# Reviewing nanobody mutations against a Brevundimonas XRE family transcriptional regulator

Target sequence: MCEISRMTQTEICEKSTLAKALKDRVGISTSYAHEIAHGQRTPSLRLAVKIEQVLGIAPARWVSPANDTSPASEAA

Starting nanobody (VHH): DVQLVESGGGSVQAGGSLRLSCAASGKTRGINVMGWFRQAPGKEREGVAAGFTFSPEAYYADSVKGRFTVSLDNAENTVYLQMNSLKPEDTALYYCAARGPFGYNSLDPNKYDYWGQGTQVTVSS

The site on this XRE family regulator combines helical residues, including E14, T17, L18, R25, L55, R61 and W62, with loop residues around I12, at G56 and I57, and between N67 and E74. Numbering is sequential along each chain and follows no antibody scheme. All structures and binding effects here are computed, and however plausible, none has been measured.

Each step mutates the reference, the best design so far. At first that is the starting nanobody, which has no reliable placement on the target.

## Step 1: T53L, F54Y and P101I

With T53L and F54Y in CDR2 and P101I in CDR3, predicted affinity falls. The mutations enlarge a small polar side chain, add a hydroxyl to a ring and remove a backbone constraint. Neither design docks convincingly, so contacts cannot explain the loss.

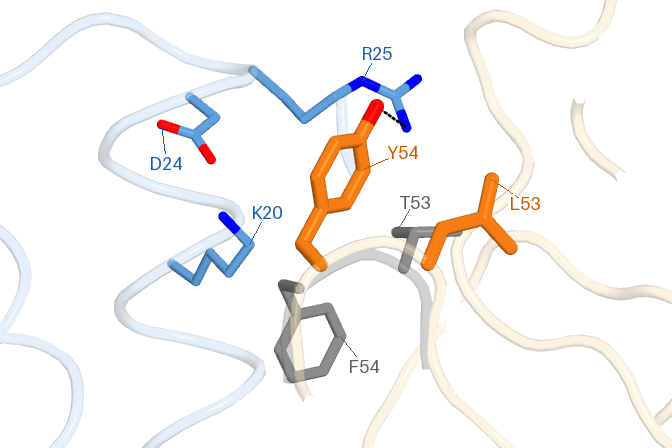
Binder F54Y and T53L are overlaid near target K20, D24 and R25, with old side chains gray, new ones orange and target residues blue. Throughout, dashed lines are the polar contacts of just the one model drawn; the text goes by what most predictions agree on, which may be fewer bonds.

## Step 2: F102M and G103R

The CDR3 pair F102M and G103R leaves predicted affinity about the same. A ring becomes a flexible chain and its neighbor gains a positive charge, but the binding position remains uncertain. The starting design stays the reference.

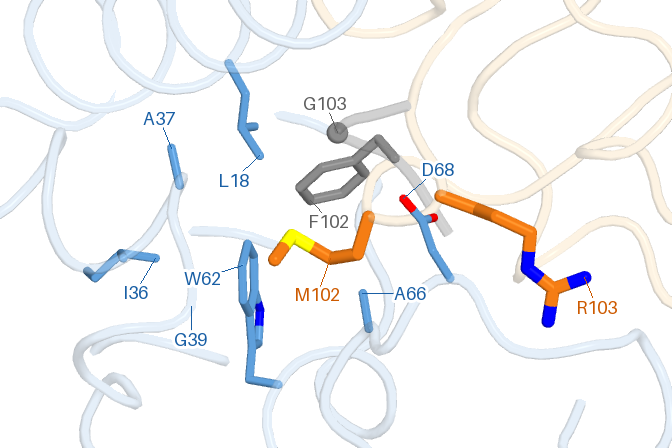
An overlay shows F102M and G103R near target L18, W62 and D68.

## Step 3: N32I and S106L

A binder carrying N32I in CDR1 and S106L in CDR3 is predicted to bind more weakly. Both exchange hydrogen-bonding groups for hydrocarbon. No dependable pose emerges to show why this hurts, and the pair is dropped.

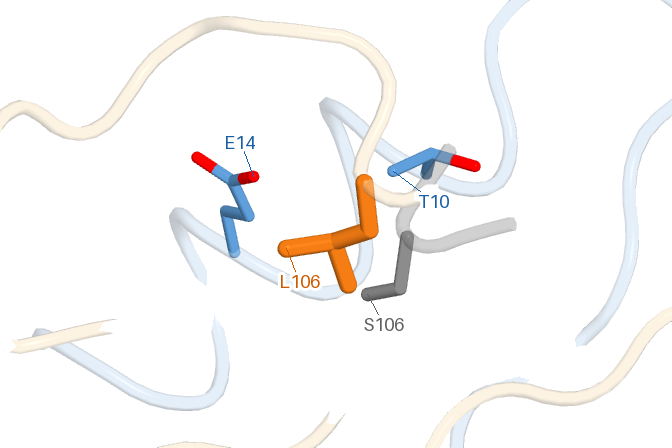
Binder S106L is shown beside target T10 and E14.

## Step 4: R29W and Y59R

Predicted affinity falls with R29W in CDR1 and Y59R in CDR2. One loop trades a positive charge for an aromatic ring and the other does the reverse. The complex is too uncertain to assign a cause, and neither mutation is kept.

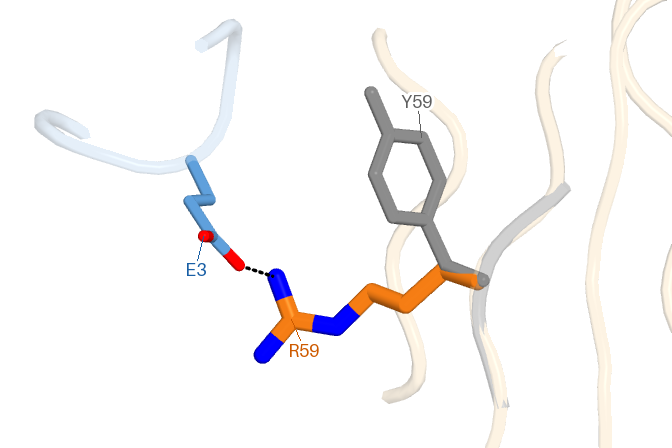
An overlay shows Y59R near target E3.

## Step 5: F54G and S106G

The modelled interface deteriorates with F54G in CDR2 and S106G in CDR3. Glycine removes the side chains and loosens both loops, which may make them costlier to order, though there are no trustworthy contacts to check. The reference is unchanged.

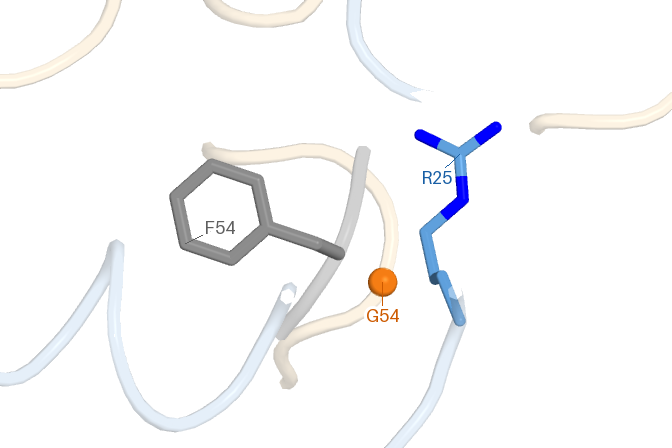
Binder F54G is overlaid beside target R25.

## Step 6: T53I, F54M and E57F

Together, T53I, F54M and E57F are predicted to make the nanobody bind more weakly. CDR2 loses a hydroxyl and a negative charge, yet this more hydrophobic loop still finds no settled position on the target. The set is discarded.

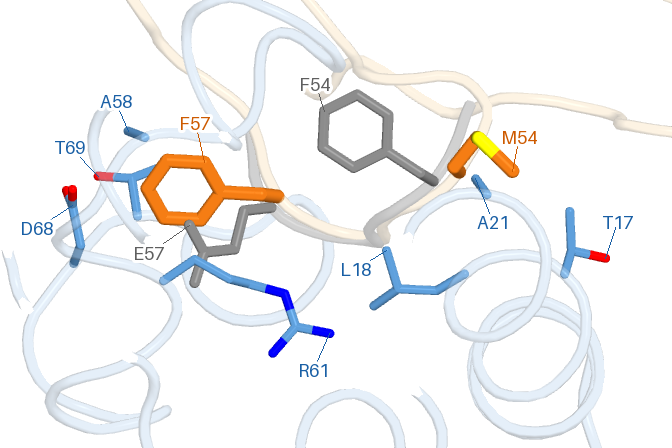
An overlay shows F54M and E57F with target T17, L18, A21 and R61.

## Step 7: F52S and Y104P

With F52S in CDR2 and Y104P in CDR3, predicted affinity falls. Two aromatic side chains disappear, and proline restricts the backbone and removes its amide hydrogen. Docking remains ambiguous, so the cause is unresolved and the starting design stands.

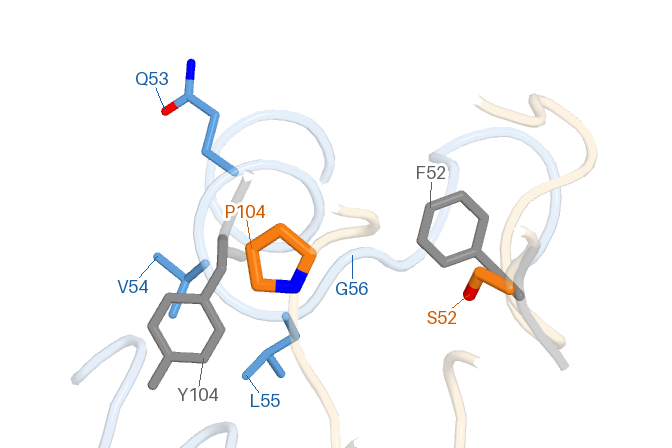
Binder Y104P and F52S are overlaid near target Q53, V54, L55 and G56.

## Step 8: R29Y and N32H

The modelled interface improves with R29Y and N32H, both in CDR1, and this variant becomes the reference. A credible pose now appears. Binder Y29 hydrogen-bonds to target E52 and rests against target A58, while binder H32 lies against target I57.

Both new residues offer a flat ring with a polar edge, which plausibly suits a patch where hydrophobic and polar groups sit close together. Because they arrive together, this step cannot credit either alone.

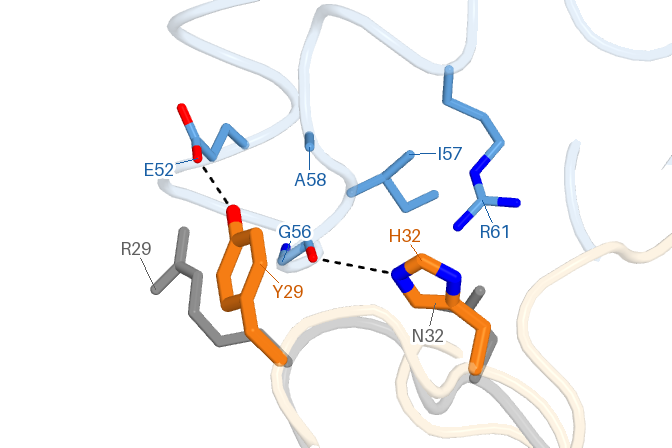
Binder R29Y and N32H are shown with target E52, G56, I57 and A58.

## Step 9: T53Y

Predicted affinity falls sharply with the single CDR2 mutation T53Y. In the reference, binder T53 only grazes target L55; with tyrosine, the nanobody can no longer be placed reliably. The likeliest reading is that the ring is too large here, or that threonine supports the shape of the loop. T53 stays, a reminder that a light contact need not mean spare room.

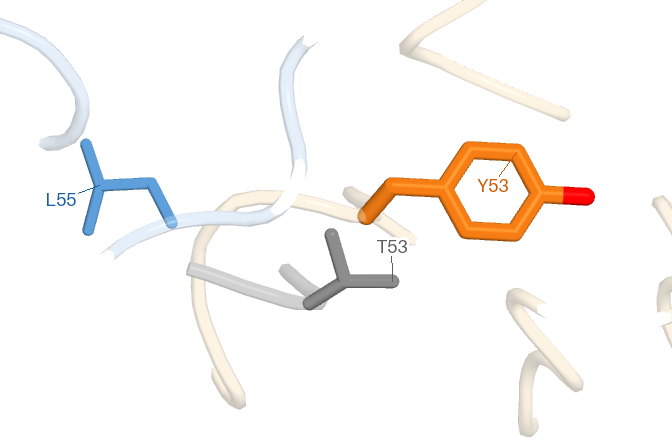
Binder T53Y is shown beside target L55.

## Step 10: G103K

The CDR3 variant G103K is predicted to bind far more weakly. The backbone of binder G103 hydrogen-bonds to target E14, and the lysine variant loses the defined pose. A positive charge near glutamate looks attractive, but the close backbone approach may depend on glycine's small size or flexibility. G103 is retained.

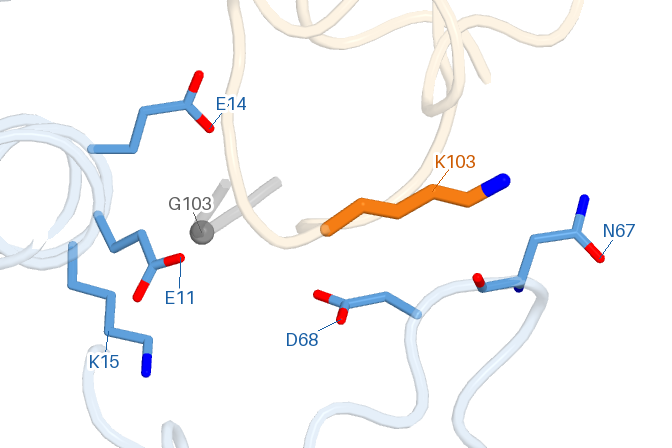
Binder G103K is laid onto the earlier pose near target E11, E14, K15 and D68.

## Step 11: H32I and F54L

The modelled interface deteriorates badly with H32I in CDR1 and F54L in CDR2. In the reference, binder H32 meets target I57, while binder F54 nestles against target T17, L18 and L55 and hydrogen-bonds through its backbone to target R25. The variant has no convincing pose and is dropped. Branched aliphatic chains may fit these surfaces less well than rings, though either mutation could dominate.

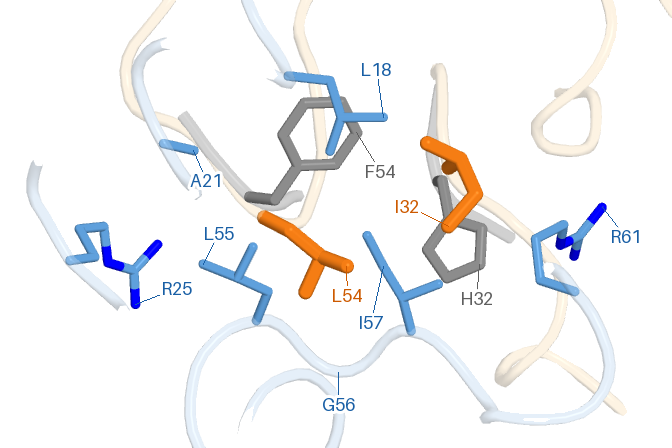
Binder F54L and H32I are laid onto the earlier pose near target L18, R25, L55 and I57.

## Step 12: E57R, S106G and L107F

Combining E57R in CDR2 with S106G and L107F in CDR3 makes predicted affinity fall steeply. Binder E57 had touched and hydrogen-bonded to target T17, binder S106 had hydrogen-bonded to target E14, and binder L107 had no persistent partner. The variant's placement is uncertain. Reversing the charge at 57 and loosening the loop at 106 could each disturb a polar contact, and the added ring may also interfere. None is kept.

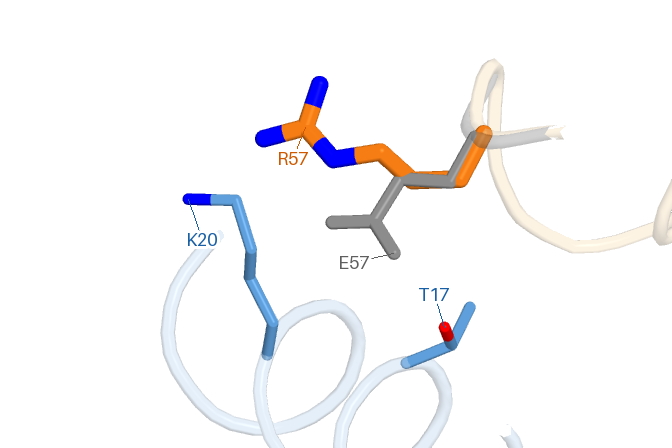
Binder E57R is laid onto the earlier pose beside target T17 and K20.

## Step 13: Y104V, K111Q and D113A

With Y104V, K111Q and D113A in CDR3, the nanobody is predicted to bind far more tightly, and all three pass into the reference. Binder Y104 already used its backbone to hydrogen-bond to target E14; with V104, the bond joins the two backbones. Binder K111 and D113 had no lasting contacts. Now Q111 sits against target T69 and makes a backbone hydrogen bond to it, and A113 meets target P71.

The pose also shifts. Binder H32 gains contact with target G56, binder Y59 with target I12, and binder P101 with target I57, while binder S106 loses its hydrogen bond to target E14. Removing two charges and a bulky ring may let CDR3 settle closer, and alanine is a natural partner for proline's nonpolar ring. The gain belongs to the set as a whole.

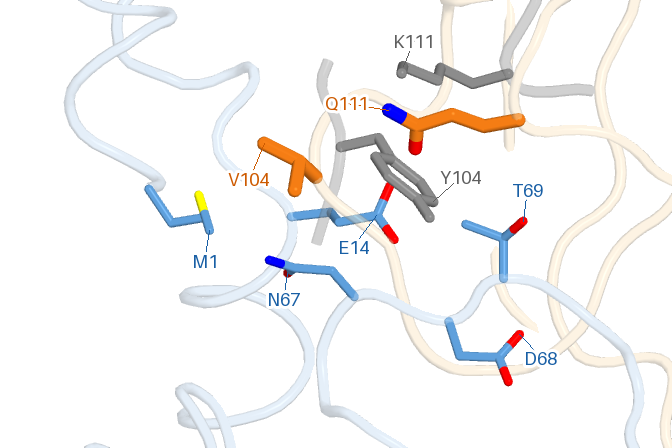
Binder Y104V and K111Q are shown with target E14, N67, D68 and T69.

## Step 14: G30K, F54L and N105F

Predicted affinity falls heavily with G30K, F54L and N105F, one in each CDR. Binder G30 only brushed target P71, as binder N105 did target I12 and E14, so larger side chains may crowd those spots. Binder F54 gives up its ring against target T17, L18 and L55. No reliable pose survives, and the set is rejected. F54L is shared with step 11, which makes it a suspect without isolating it.

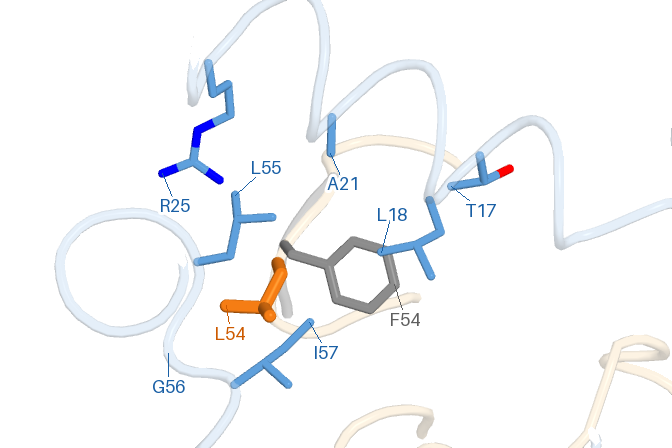
Binder F54L is laid onto the earlier pose among target T17, L18, R25 and L55.

## Step 15: E57Q, F102M and V104Y

The modelled interface deteriorates greatly with E57Q in CDR2 and F102M and V104Y in CDR3. In the reference, binder F102 lies among target L18, R61, W62 and A66, binder E57 bonds to target T17, and binder V104 bonds to the target E14 backbone. The variant does not dock convincingly and is set aside. Methionine may fill the F102 site poorly, but the lost charge and the partial reversal of step 13 are also candidates.

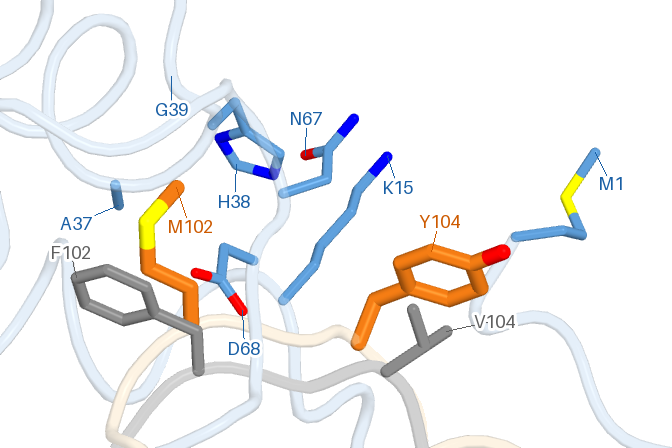
Binder F102M and V104Y are shown with target K15, H38, N67 and D68.

## Step 16: S55D, F102D and Q111V

A variant with S55D in CDR2 and F102D and Q111V in CDR3 is predicted to bind much more weakly. Its pose becomes uncertain, and the reference stands. Aspartate at 102 would put a charge where phenylalanine covered target L18 and W62, probably at a cost despite nearby target R61. Binder S55 had only glancing contact with target T17 and R25, and binder Q111 engaged target T69; their shares of the loss are unknown.

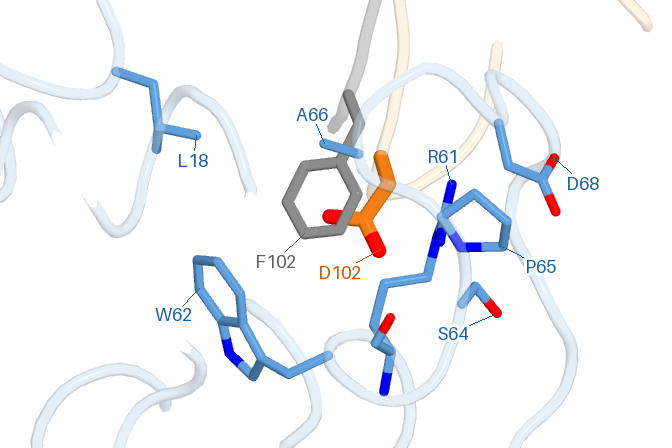
Binder F102D is laid onto the earlier pose near target L18, R61, W62 and A66.

## Step 17: F54Y, E57G and R99K

With F54Y and E57G in CDR2 and R99K in CDR3, predicted affinity falls a long way. Tyrosine would bring a hydroxyl toward target L18 and L55, and glycine removes the side chain that met target T17. Binder R99 forms a salt bridge with target E14 and leans on target T69; lysine keeps the charge but has less reach and no flat guanidinium group. Any of these could explain why the defined pose is lost, and none is retained.

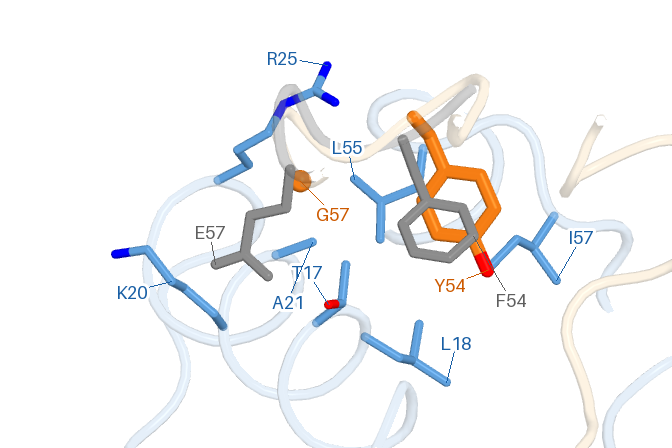
Binder F54Y and E57G are laid onto the earlier pose near target T17, L18, R25 and L55.

## Step 18: Y29R

Predicted affinity rises with Y29R, which restores the starting CDR1 residue and is carried forward. Binder Y29 had contacted target E52 and A58. R29 instead lies along target E74 and makes a backbone hydrogen bond to it. Opposite charges may help, although no salt bridge is modelled.

Tyrosine is therefore dispensable in this background. That hints that N32H mattered more in step 8, though CDR3 and the pose have changed since.

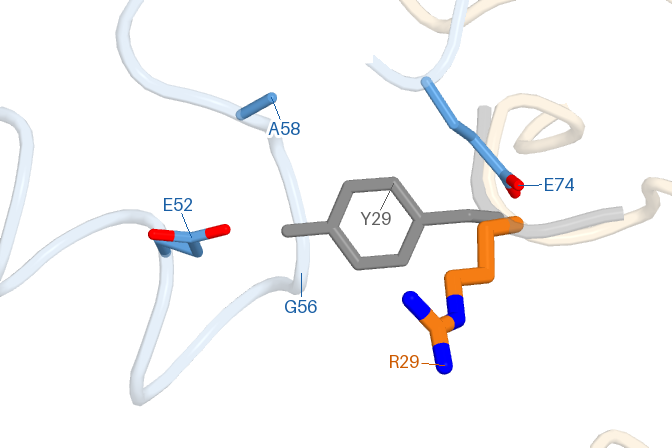
Binder Y29R is shown with target E52, A58 and E74.

## The design with N32H, Y104V, K111Q and D113A

Best design overall: DVQLVESGGGSVQAGGSLRLSCAASGKTRGIHVMGWFRQAPGKEREGVAAGFTFSPEAYYADSVKGRFTVSLDNAENTVYLQMNSLKPEDTALYYCAARGPFGVNSLDPNQYAYWGQGTQVTVSS

This nanobody, from step 18, is predicted to bind far more tightly than the starting design. Confidence in its modelled interface is moderate.

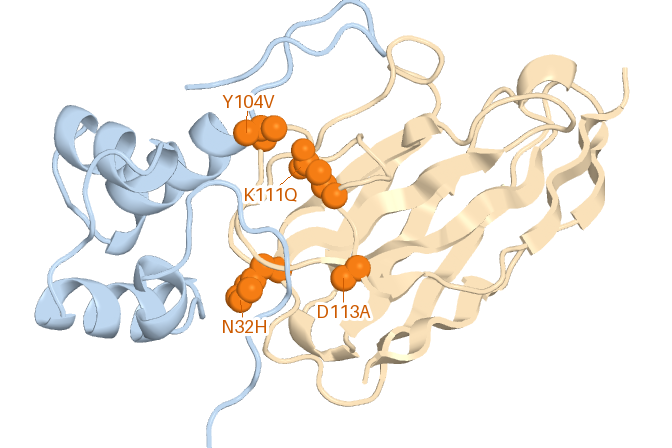
The whole complex shows the target in pale blue and the binder in pale orange, with side chains that differ from the start as orange spheres.

## What the target asks of a binder

The predictions favor aromatic rings on the target's hydrophobic helical surface: binder F54 against target T17, L18 and L55, and binder F102 against target L18, R61 and W62. Nearby, binder H32 supplies a polar ring that covers target G56 and I57 and hydrogen-bonds to the G56 backbone.

Target E14 is the polar center of the model, taking a salt bridge from binder R99 and backbone hydrogen bonds from binder G103, V104 and, again in the final design, S106. Binder E57 and Y59 hydrogen-bond to target T17. Along the target loop carrying T69, P71 and E74, the predictions favor uncharged binder Q111, small A113, and arginine over tyrosine at binder position 29.

The clearest things to avoid are the bulky replacements T53Y and G103K, each tested alone. The predictions also disfavor replacing binder H32, F54, E57, R99 or F102 once this pose is established, although that evidence comes from combined mutations and is less specific.